# Side-chain substitutions in a minibinder against a Streptomyces FMN reductase

The site on this NADPH-dependent FMN reductase from Streptomyces posed a problem of mixed chemistry. Small hydrophobic patches lay among amide side chains, charged groups and exposed loop backbone, so a binder had to cover the patches without leaving nearby polar groups buried and unpaired. All structures and effects described here were computed, and none came from a binding measurement.

Target sequence: MARPLVVAMGGSLRTPSTSLTALCVAVEGAADAGADTRVIDLKRLDLPFYTSEHGVPASARRLADAVQAADALLWSSPTYHGSVSGAFKNAVDWLALLADHDPPYLSNKPVGMLTTAGGVQGLQAINAMEFIVRSLRGWAVPLVLAVPRSSRVFDGDGRLTDQAVAGQLRGLGAEVTRAALQFRAEGTCDYAQERPSGAVRD

Starting binder sequence: GLSPALVEEVLKVIELMKPDAQDPVVFQKIINVLNEMDAQIAQAVADGEDPSEYERQKKELVDRMDDVREEWLRKNGGGSSDDDNN

Structure prediction before any mutation:
Amino acid sequence: MARPLVVAMGGSLRTPSTSLTALCVAVEGAADAGADTRVIDLKRLDLPFYTSEHGVPASARRLADAVQAADALLWSSPTYHGSVSGAFKNAVDWLALLADHDPPYLSNKPVGMLTTAGGVQGLQAINAMEFIVRSLRGWAVPLVLAVPRSSRVFDGDGRLTDQAVAGQLRGLGAEVTRAALQFRAEGTCDYAQERPSGAVRD
Amino acid sequence: GLSPALVEEVLKVIELMKPDAQDPVVFQKIINVLNEMDAQIAQAVADGEDPSEYERQKKELVDRMDDVREEWLRKNGGGSSDDDNN
Repeated sequence: MARPLVVAMGGSLRTPSTSLTALCVAVEGAADAGADTRVIDLKRLDLPFYTSEHGVPASARRLADAVQAADALLWSSPTYHGSVSGAFKNAVDWLALLADHDPPYLSNKPVGMLTTAGGVQGLQAINAMEFIVRSLRGWAVPLVLAVPRSSRVFDGDGRLTDQAVAGQLRGLGAEVTRAALQFRAEGTCDYAQERPSGAVRD
Repeated sequence: GLSPALVEEVLKVIELMKPDAQDPVVFQKIINVLNEMDAQIAQAVADGEDPSEYERQKKELVDRMDDVREEWLRKNGGGSSDDDNN
């Protein structure tokens, strides 16, 4: 089978960004599981605030094209005020560009989610992400990770040093890759293939 | 401060976290109690109370939840070199 493409999106607007670092570790897990990978660093993408009133900026087109091409997604956001960052939400707002695609939005795409800088309160941000995924017709994978706030997780340079957390992050990447492969199987389970497509109109 | 009923509920959630801090049902219970702590603080401020004790209690309970989660992740994180897991 062709390698699935996992497109990762996230990071804070700071340097260093622990949410980008955590995202990259999850991407390593996807690559180790057999995916081609692409990381979209929101700071470098430099999206303008979303508006429907003007032409589509090149950065927004690049985001939309990358997301459309993806077999699966990985999302990372810092936890701000019990939710995702403004930069992350703005990036998601630009996915309105996928409304007229076939299939639209995130149809048939599993999405893995992680948050940083919030510890257990990062689950409030995960909750927001899950509703967004559903509203965009995506599929949230069951494994999520709100990265602990412990100083042992990241060193002073923003590098991830906690091996248990790194393992969980790689596991998330592997999970989303496995889900992408299952979605590609095109629903070839035996009961679906045995049912004549034209026999049931009701 | 935070209502005694809410504090008791948070303590129950902390106990539920210990066997599996990543259980999806436990995740929803964690989210619910975090939201309720935020709601009680917001109500205290709206009522003209000083929220300092509410915030101190929330920090203590959140720290305890974080401690339990970090312990669970340490024992159950992927890439571990634990002898019993290999």

The 86-residue binder met the target mainly through its helices 2 and 3. Helix 2 lay against the target helix running from Val120 to Glu130, while helix 3 reached from Val120 across the loop around Pro148 to Gln168. Residues numbered up to 86 below are the binder's, and those from 119 upward are the target's. Each variant was compared with its parent, the best design at that point.

## Around target Val120 and Gln121

In Ile30Val/Asp66Pro, the replaced Ile30 had packed against target Val120 and Leu123, and Asp66 had rested on Val120 and hydrogen-bonded to its backbone. Predicted affinity was much lower, and no reliable pose emerged. Proline lacks a backbone NH and may have distorted helix 3, although the shorter side chain at position 30 could also have contributed.

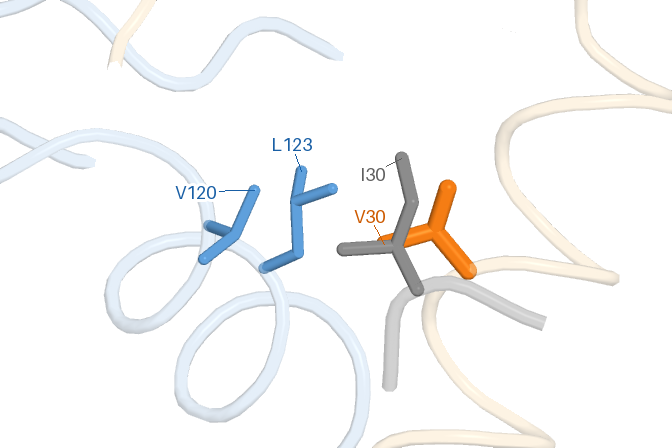
Ile30Val beside target Val120 and Leu123, with the old side chain in gray, the new one in orange and target residues in blue. These views use one predicted model apiece and draw its polar contacts as dashes; the text goes by what most predictions agree on, which may be fewer bonds.

Val62Gly/Asp66Gly changed the same aspartate along with Val62, which had packed on target Gln121. This variant was expected to be a far weaker binder and could not be placed with confidence. Glycine offers no side chain for packing or hydrogen bonding, and two glycines a turn apart probably also loosened the helix.

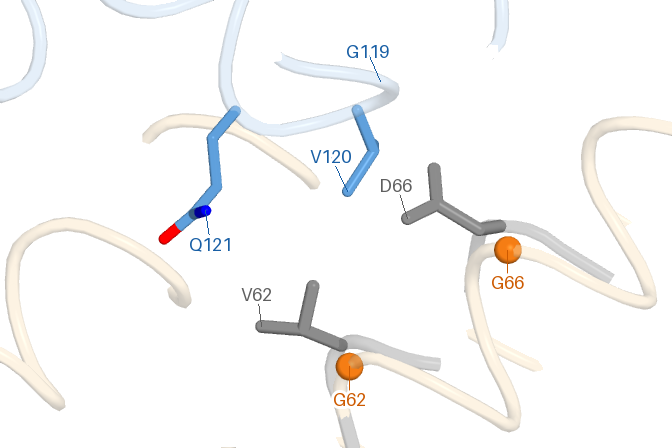
Val62Gly/Asp66Gly laid onto the parent's pose, with target Gly119, Val120 and Gln121.

Val62Tyr/Asn76Ser paired another change opposite Gln121 with one at Asn76, whose backbone had hydrogen-bonded to target Gln168. Predicted affinity fell, and the binding geometry was uncertain. Tyrosine may have been too bulky where glycine had been too small, but neither was tested alone.

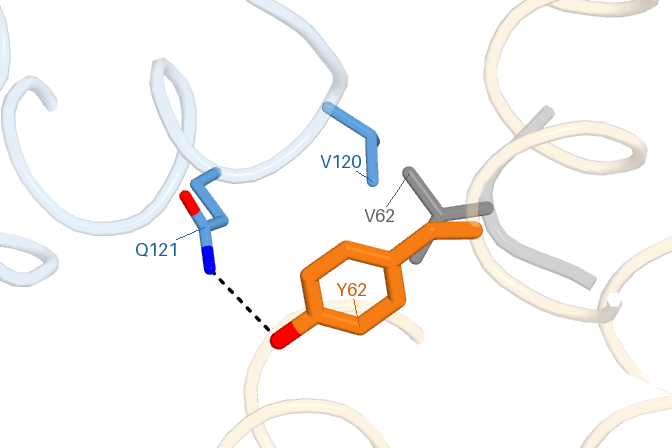
Val62Tyr near target Val120 and Gln121.

## The target's Pro148 loop and Leu123 patch

Lys58Arg/Leu73Ile altered a lysine that hydrogen-bonded to target Gln121 and a leucine that lay on Pro148 and Gln168. A much weaker binder was predicted, without a dependable pose. Both substitutions preserved chemical class, which suggested that shape mattered: isoleucine branches closer to the backbone than leucine, and arginine ends in a broader group than lysine.

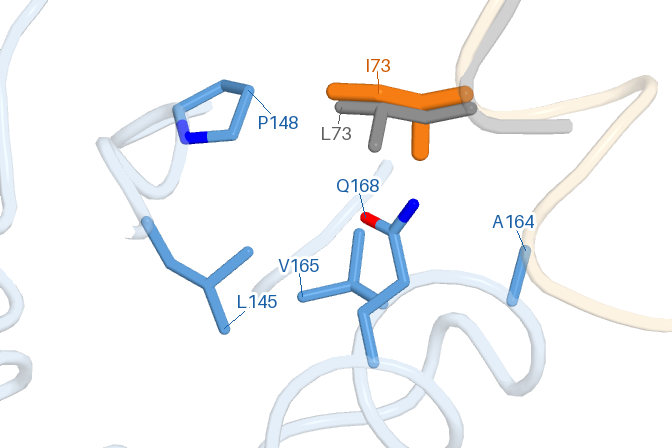
Leu73Ile among target Leu145, Pro148, Ala164, Val165 and Gln168.

Ile30Leu/Glu70Lys changed the isoleucine over target Val120 and Leu123 and the glutamate that packed on Pro148. Predicted affinity dropped sharply, and the model gave no trustworthy placement. The charge reversal put a lysine near a loop carrying Arg149 and Arg152, so repulsion was plausible, as was a poorer fit of leucine at position 30.

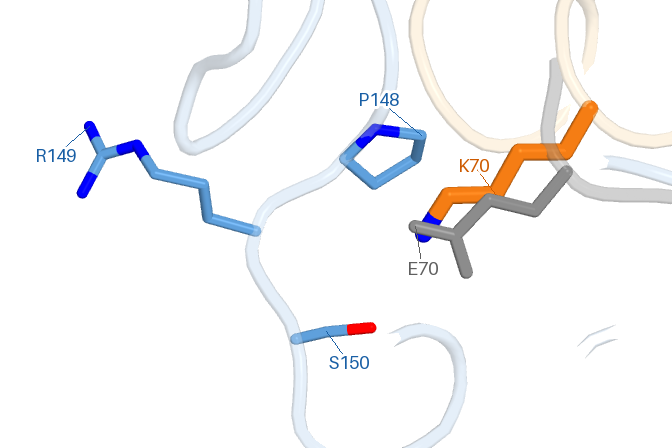
Glu70Lys beside target Pro148, Arg149 and Ser150.

In Phe27Gln/Trp72Phe, the original Phe27 had covered target Leu123 and Val144, whereas Trp72 had made no persistent target contact. The variant was expected to be a stronger binder and became the parent. Gln27 still packed on Leu123 but no longer on Val144, and Phe72 stayed off the target. The contacts did not explain the gain, though smaller side chains may have let the helices settle differently.

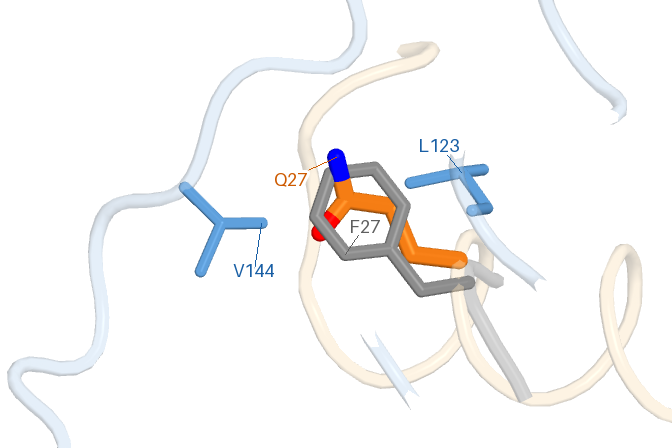
Phe27Gln against target Leu123 and Val144.

## Polar and charged groups along both helices

Asn35Lys/Arg74Gln replaced an asparagine hydrogen-bonded to target Gln124 and an arginine that sat near the like-charged Arg152. Predicted affinity was far lower, with no well-defined pose. Any relief of repulsion at position 74 was evidently insufficient. Lysine is longer than asparagine and cannot accept a hydrogen bond, so it may have paired poorly with Gln124.

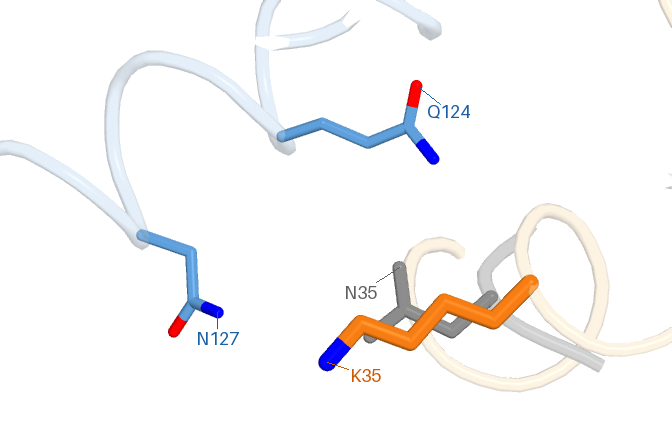
Asn35Lys near target Gln124 and Asn127.

Gln28Arg/Ser80Gly involved a helix 2 residue and a tail residue, neither in steady contact with the target. Predicted affinity rose, and both substitutions were carried forward. Arg28 hydrogen-bonded to target Asn127 and formed a salt bridge with Glu130, while Gly80 only brushed Gln168. Binder Gln22 also gained a hydrogen bond to the Val144 backbone. The long, cationic arginine suited this amide and acid pair and was the likelier contributor, although it was not tested separately.

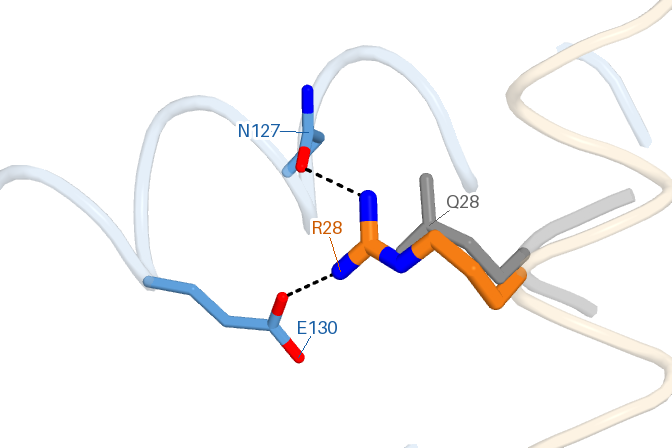
Gln28Arg with target Asn127 and Glu130.

Pro19Lys/Arg69Gln combined a helix 1 position that lacked lasting target contacts with a central one. Arg69 had packed on target Val120 and Ala146 and hydrogen-bonded to the backbones of Gly119 and Ala146. A stronger binder was predicted, and this variant became the parent.

Lys19 made no steady contact, while Gln69 kept the Ala146 hydrogen bond and packed on Val120 and Pro148. Binder Glu70 gained a hydrogen bond to Ser150, and Arg74 a salt bridge to Asp162, as Asp66 stopped packing on Val120 and Glu70 on Pro148. The shorter, neutral glutamine may have let helix 3 reseat against the loop, though Lys19 could have acted through the binder's fold.

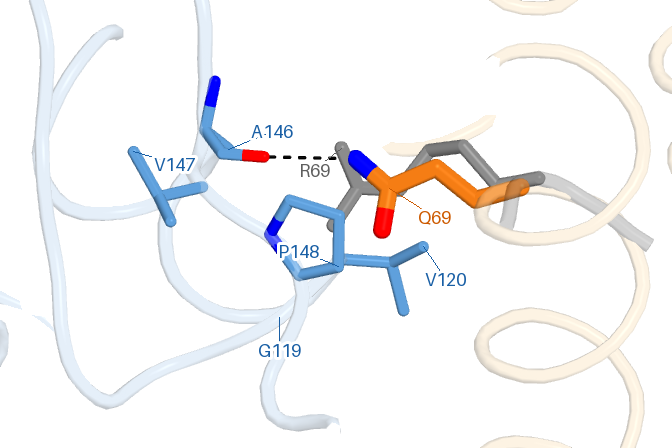
Arg69Gln among target Gly119, Val120, Ala146, Val147 and Pro148.

## The end of helix 3 and the binder's tail

Arg74Tyr/Asn76Gln exchanged the arginine, now paired with target Asp162 though still near Arg152, and an asparagine that by then only grazed Gln168. Predicted affinity was lower. Tyr74 made only slight contact with Arg152, Gln76 remained marginal at Gln168, and binder Gln69 left Pro148. Tyrosine could not replace the salt bridge, which may have been part of the cost.

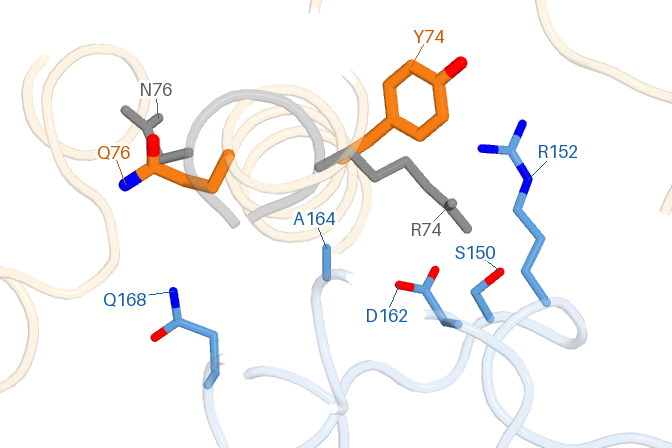
Arg74Tyr/Asn76Gln with target Ser150, Arg152, Asp162, Ala164 and Gln168.

Ser81Ala/Asp82Glu changed two tail residues that had no stable hold on the target. Predicted affinity was essentially unchanged, and the parent was retained. Neither new residue engaged the target. The salt bridge from binder Arg74 to Asp162 disappeared without evident penalty, suggesting that it was not decisive by itself.

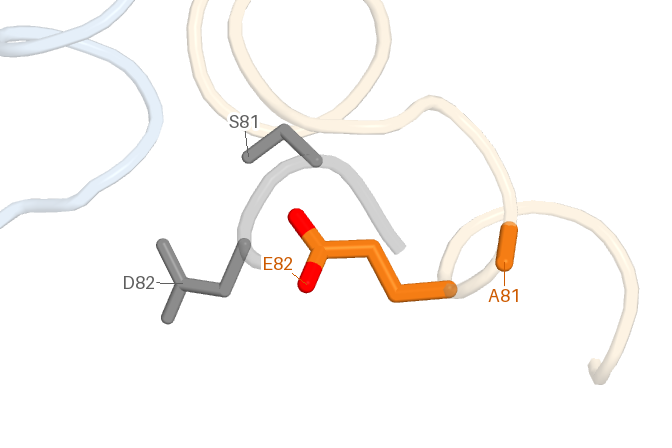
Ser81Ala/Asp82Glu, with the parent laid onto the variant's pose and no target residue near enough to be drawn.

Leu73Ala/Asn76Leu replaced the leucine on target Pro148 and Gln168 and the asparagine at the edge of Gln168. The result was expected to be a weaker binder. Ala73 scarcely reached Ala164 and Gln168, although Leu76 now packed on Gln168. The Gln22 hydrogen bond to target Val144 and the Arg74 bridge to Asp162 were both lost. Hydrophobic bulk one turn along apparently could not make up for uncovering Pro148.

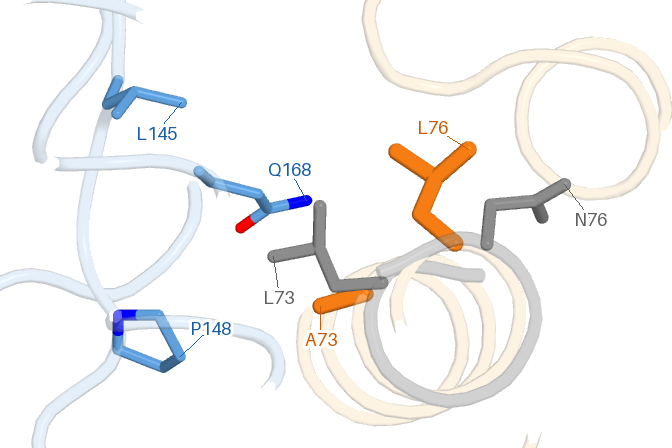
Leu73Ala/Asn76Leu beside target Leu145, Pro148 and Gln168.

## From target Leu123 across to Arg152

Gln27Ile/Gln69Leu made two interface glutamines aliphatic. Gln27 had lain on target Leu123, and Gln69 had packed on Val120 and Pro148 while bonding to the Ala146 backbone. Predicted affinity stayed about level, so the parent stood. Ile27 kept the Leu123 contact, but Leu69 retained only Val120. Binder Asp66 and Glu70 resumed packing on Val120 and Pro148, respectively, and Gln22 switched its hydrogen bond from Val144 to Gln168. The recovered packing may have offset what was lost at position 69.

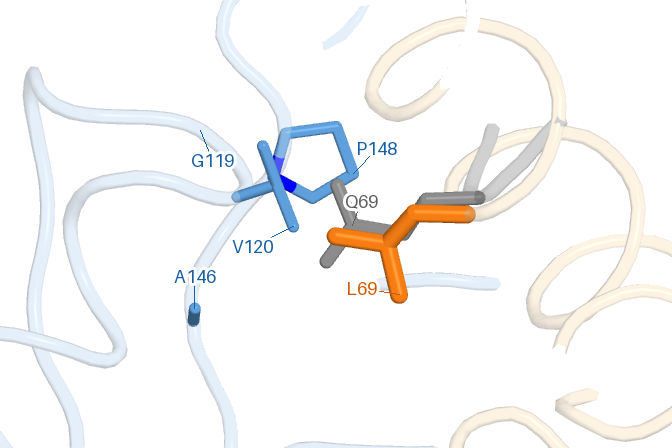
Gln69Leu with target Gly119, Val120, Ala146 and Pro148.

In Asp66Ser/Leu73Ala, the aspartate had hydrogen-bonded to the target's Val120 backbone, and the leucine had covered Pro148 and Gln168. This variant was expected to be a much weaker binder. Ser66 preserved the hydrogen bond and packed on Gly119, while Ala73 made only glancing contact with Ala164 and Gln168. The Gln22 and Arg74 links to target Val144 and Asp162 again disappeared. The drop exceeded that of Leu73Ala/Asn76Leu, hinting that aspartate supplied more than a hydrogen bond, perhaps charge or helix stability.

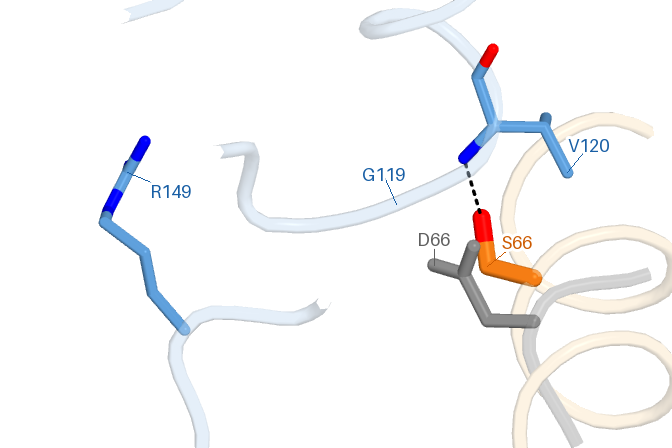
Asp66Ser near target Gly119, Val120 and Arg149.

Gln27Val/Glu70Asp shortened the glutamine on target Leu123 and the glutamate at Ser150. Glu70 had packed on and hydrogen-bonded to that serine, and had formed a salt bridge with Arg152 close to the like-charged Asp162. Predicted affinity changed little, and the variant was not adopted. Val27 touched both Leu123 and Val144, while Asp70 lost Ser150 but kept the salt bridge, still near Asp162. Binder Asn76 regained its backbone bond to Gln168, and Gln69 lost Pro148. Negative charge seemed more important than length at position 70.

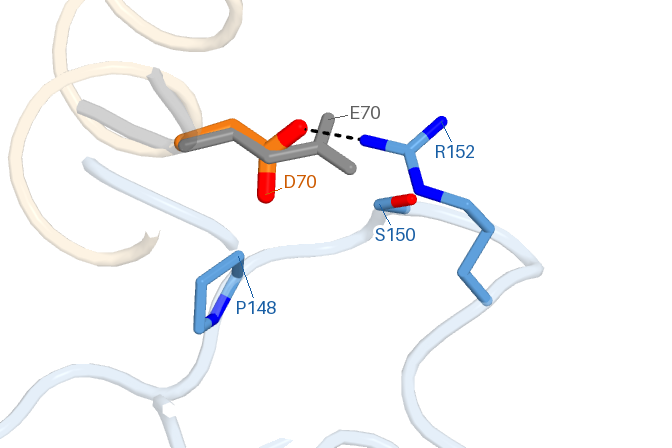
Gln27Val/Glu70Asp viewed at position 70, with target Pro148, Ser150 and Arg152.

Ile30Val/Leu73Ala trimmed the isoleucine on target Leu123 and the leucine on Pro148 and Gln168. A weaker binder was predicted. Val30 still packed on Leu123, but Ala73 merely skimmed Pro148, Ala164 and Gln168, and the Gln22 hydrogen bond and Arg74 salt bridge were lost. All three variants containing Ala73 had lower predicted affinity, which implicated the missing leucine even though it was never changed alone.

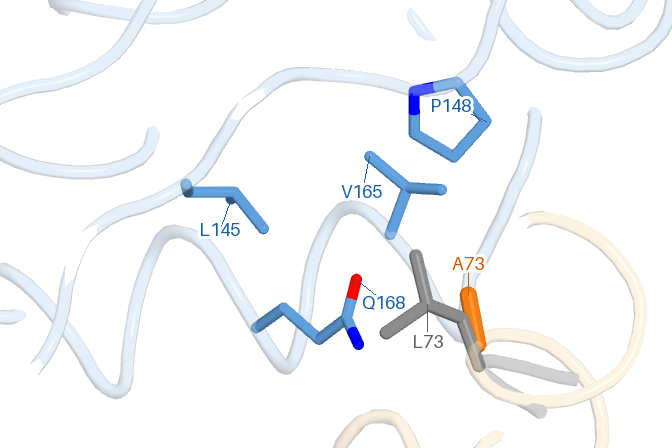
Leu73Ala among target Leu145, Pro148, Val165 and Gln168.

## The start of helix 2

Pro24Leu/Asp82Glu altered a proline that packed on target Pro142 and a tail aspartate with no steady contact. Predicted affinity declined. Leu24 still touched Pro142 and Glu82 remained unengaged, but binder Gln22, Gln69 and Arg74 lost their contacts with Val144, Pro148 and Asp162, respectively. Because Asp82Glu had been tolerated in another pairing, Pro24Leu was the likelier cause. Proline suits the first turn of a helix and may have held the neighboring Gln22 loop in place.

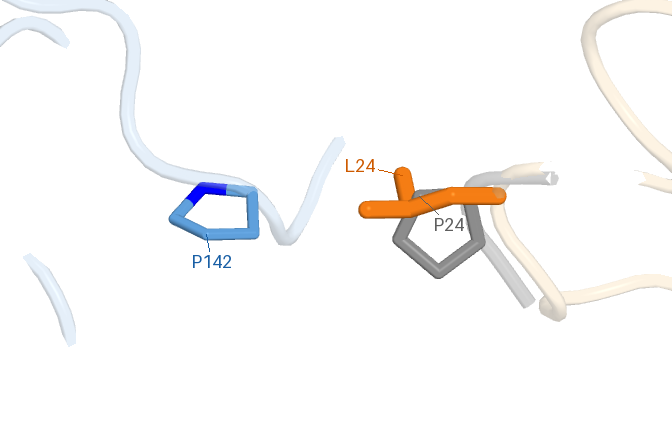
Pro24Leu against target Pro142.

## The complete interface

The best design carried Pro19Lys/Phe27Gln/Gln28Arg/Arg69Gln/Trp72Phe/Ser80Gly. Its predicted affinity was far higher than that of the starting binder, and its interface was modelled with confidence.

Final binder sequence: GLSPALVEEVLKVIELMKKDAQDPVVQRKIINVLNEMDAQIAQAVADGEDPSEYERQKKELVDRMDDVQEEFLRKNGGGGSDDDNN

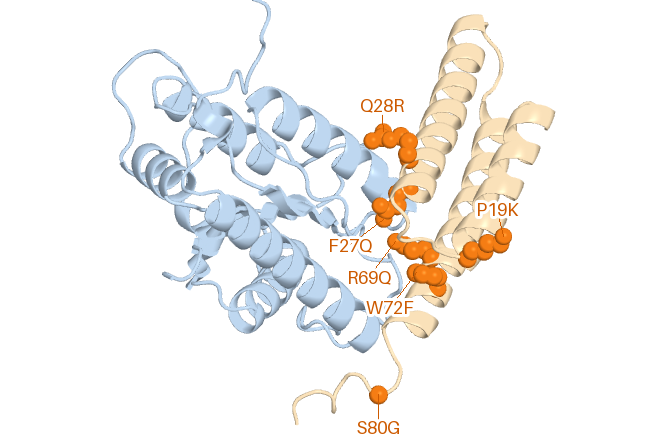
The final complex, with the target in pale blue, the binder in pale orange and side chains that differ from the start as orange spheres.

Because substitutions came in pairs, the preferences at single positions remained inferences. The predictions favored an aliphatic core, with binder Ile30 and Ile31 on target Leu123, Leu34 and Val62 on Gln121, Met65 on Val120, and Leu73 on Pro148. Ile31, Leu34 and Met65 were never varied. Position 27 needed no aromatic ring, and glutamine, isoleucine and valine all appeared acceptable.

Around this core, the predictions favored polar side chains matched to their target partners: Arg28 for Asn127 and Glu130, Asn35 and the untested Asp38 for Gln124, Asp66 for the Val120 backbone, and an acid at position 70 for Arg152. Gln69 bonded to the Ala146 backbone, although a variant with leucine there fared about as well. Pro24 on Pro142 and Arg74 near Asp162 were best retained, whereas tail positions 81 and 82 seemed to matter little. The predictions argued against glycine or proline in the middle of helix 3, tyrosine at position 62, lysine at position 35 or 70, and shortening or reshaping Leu73.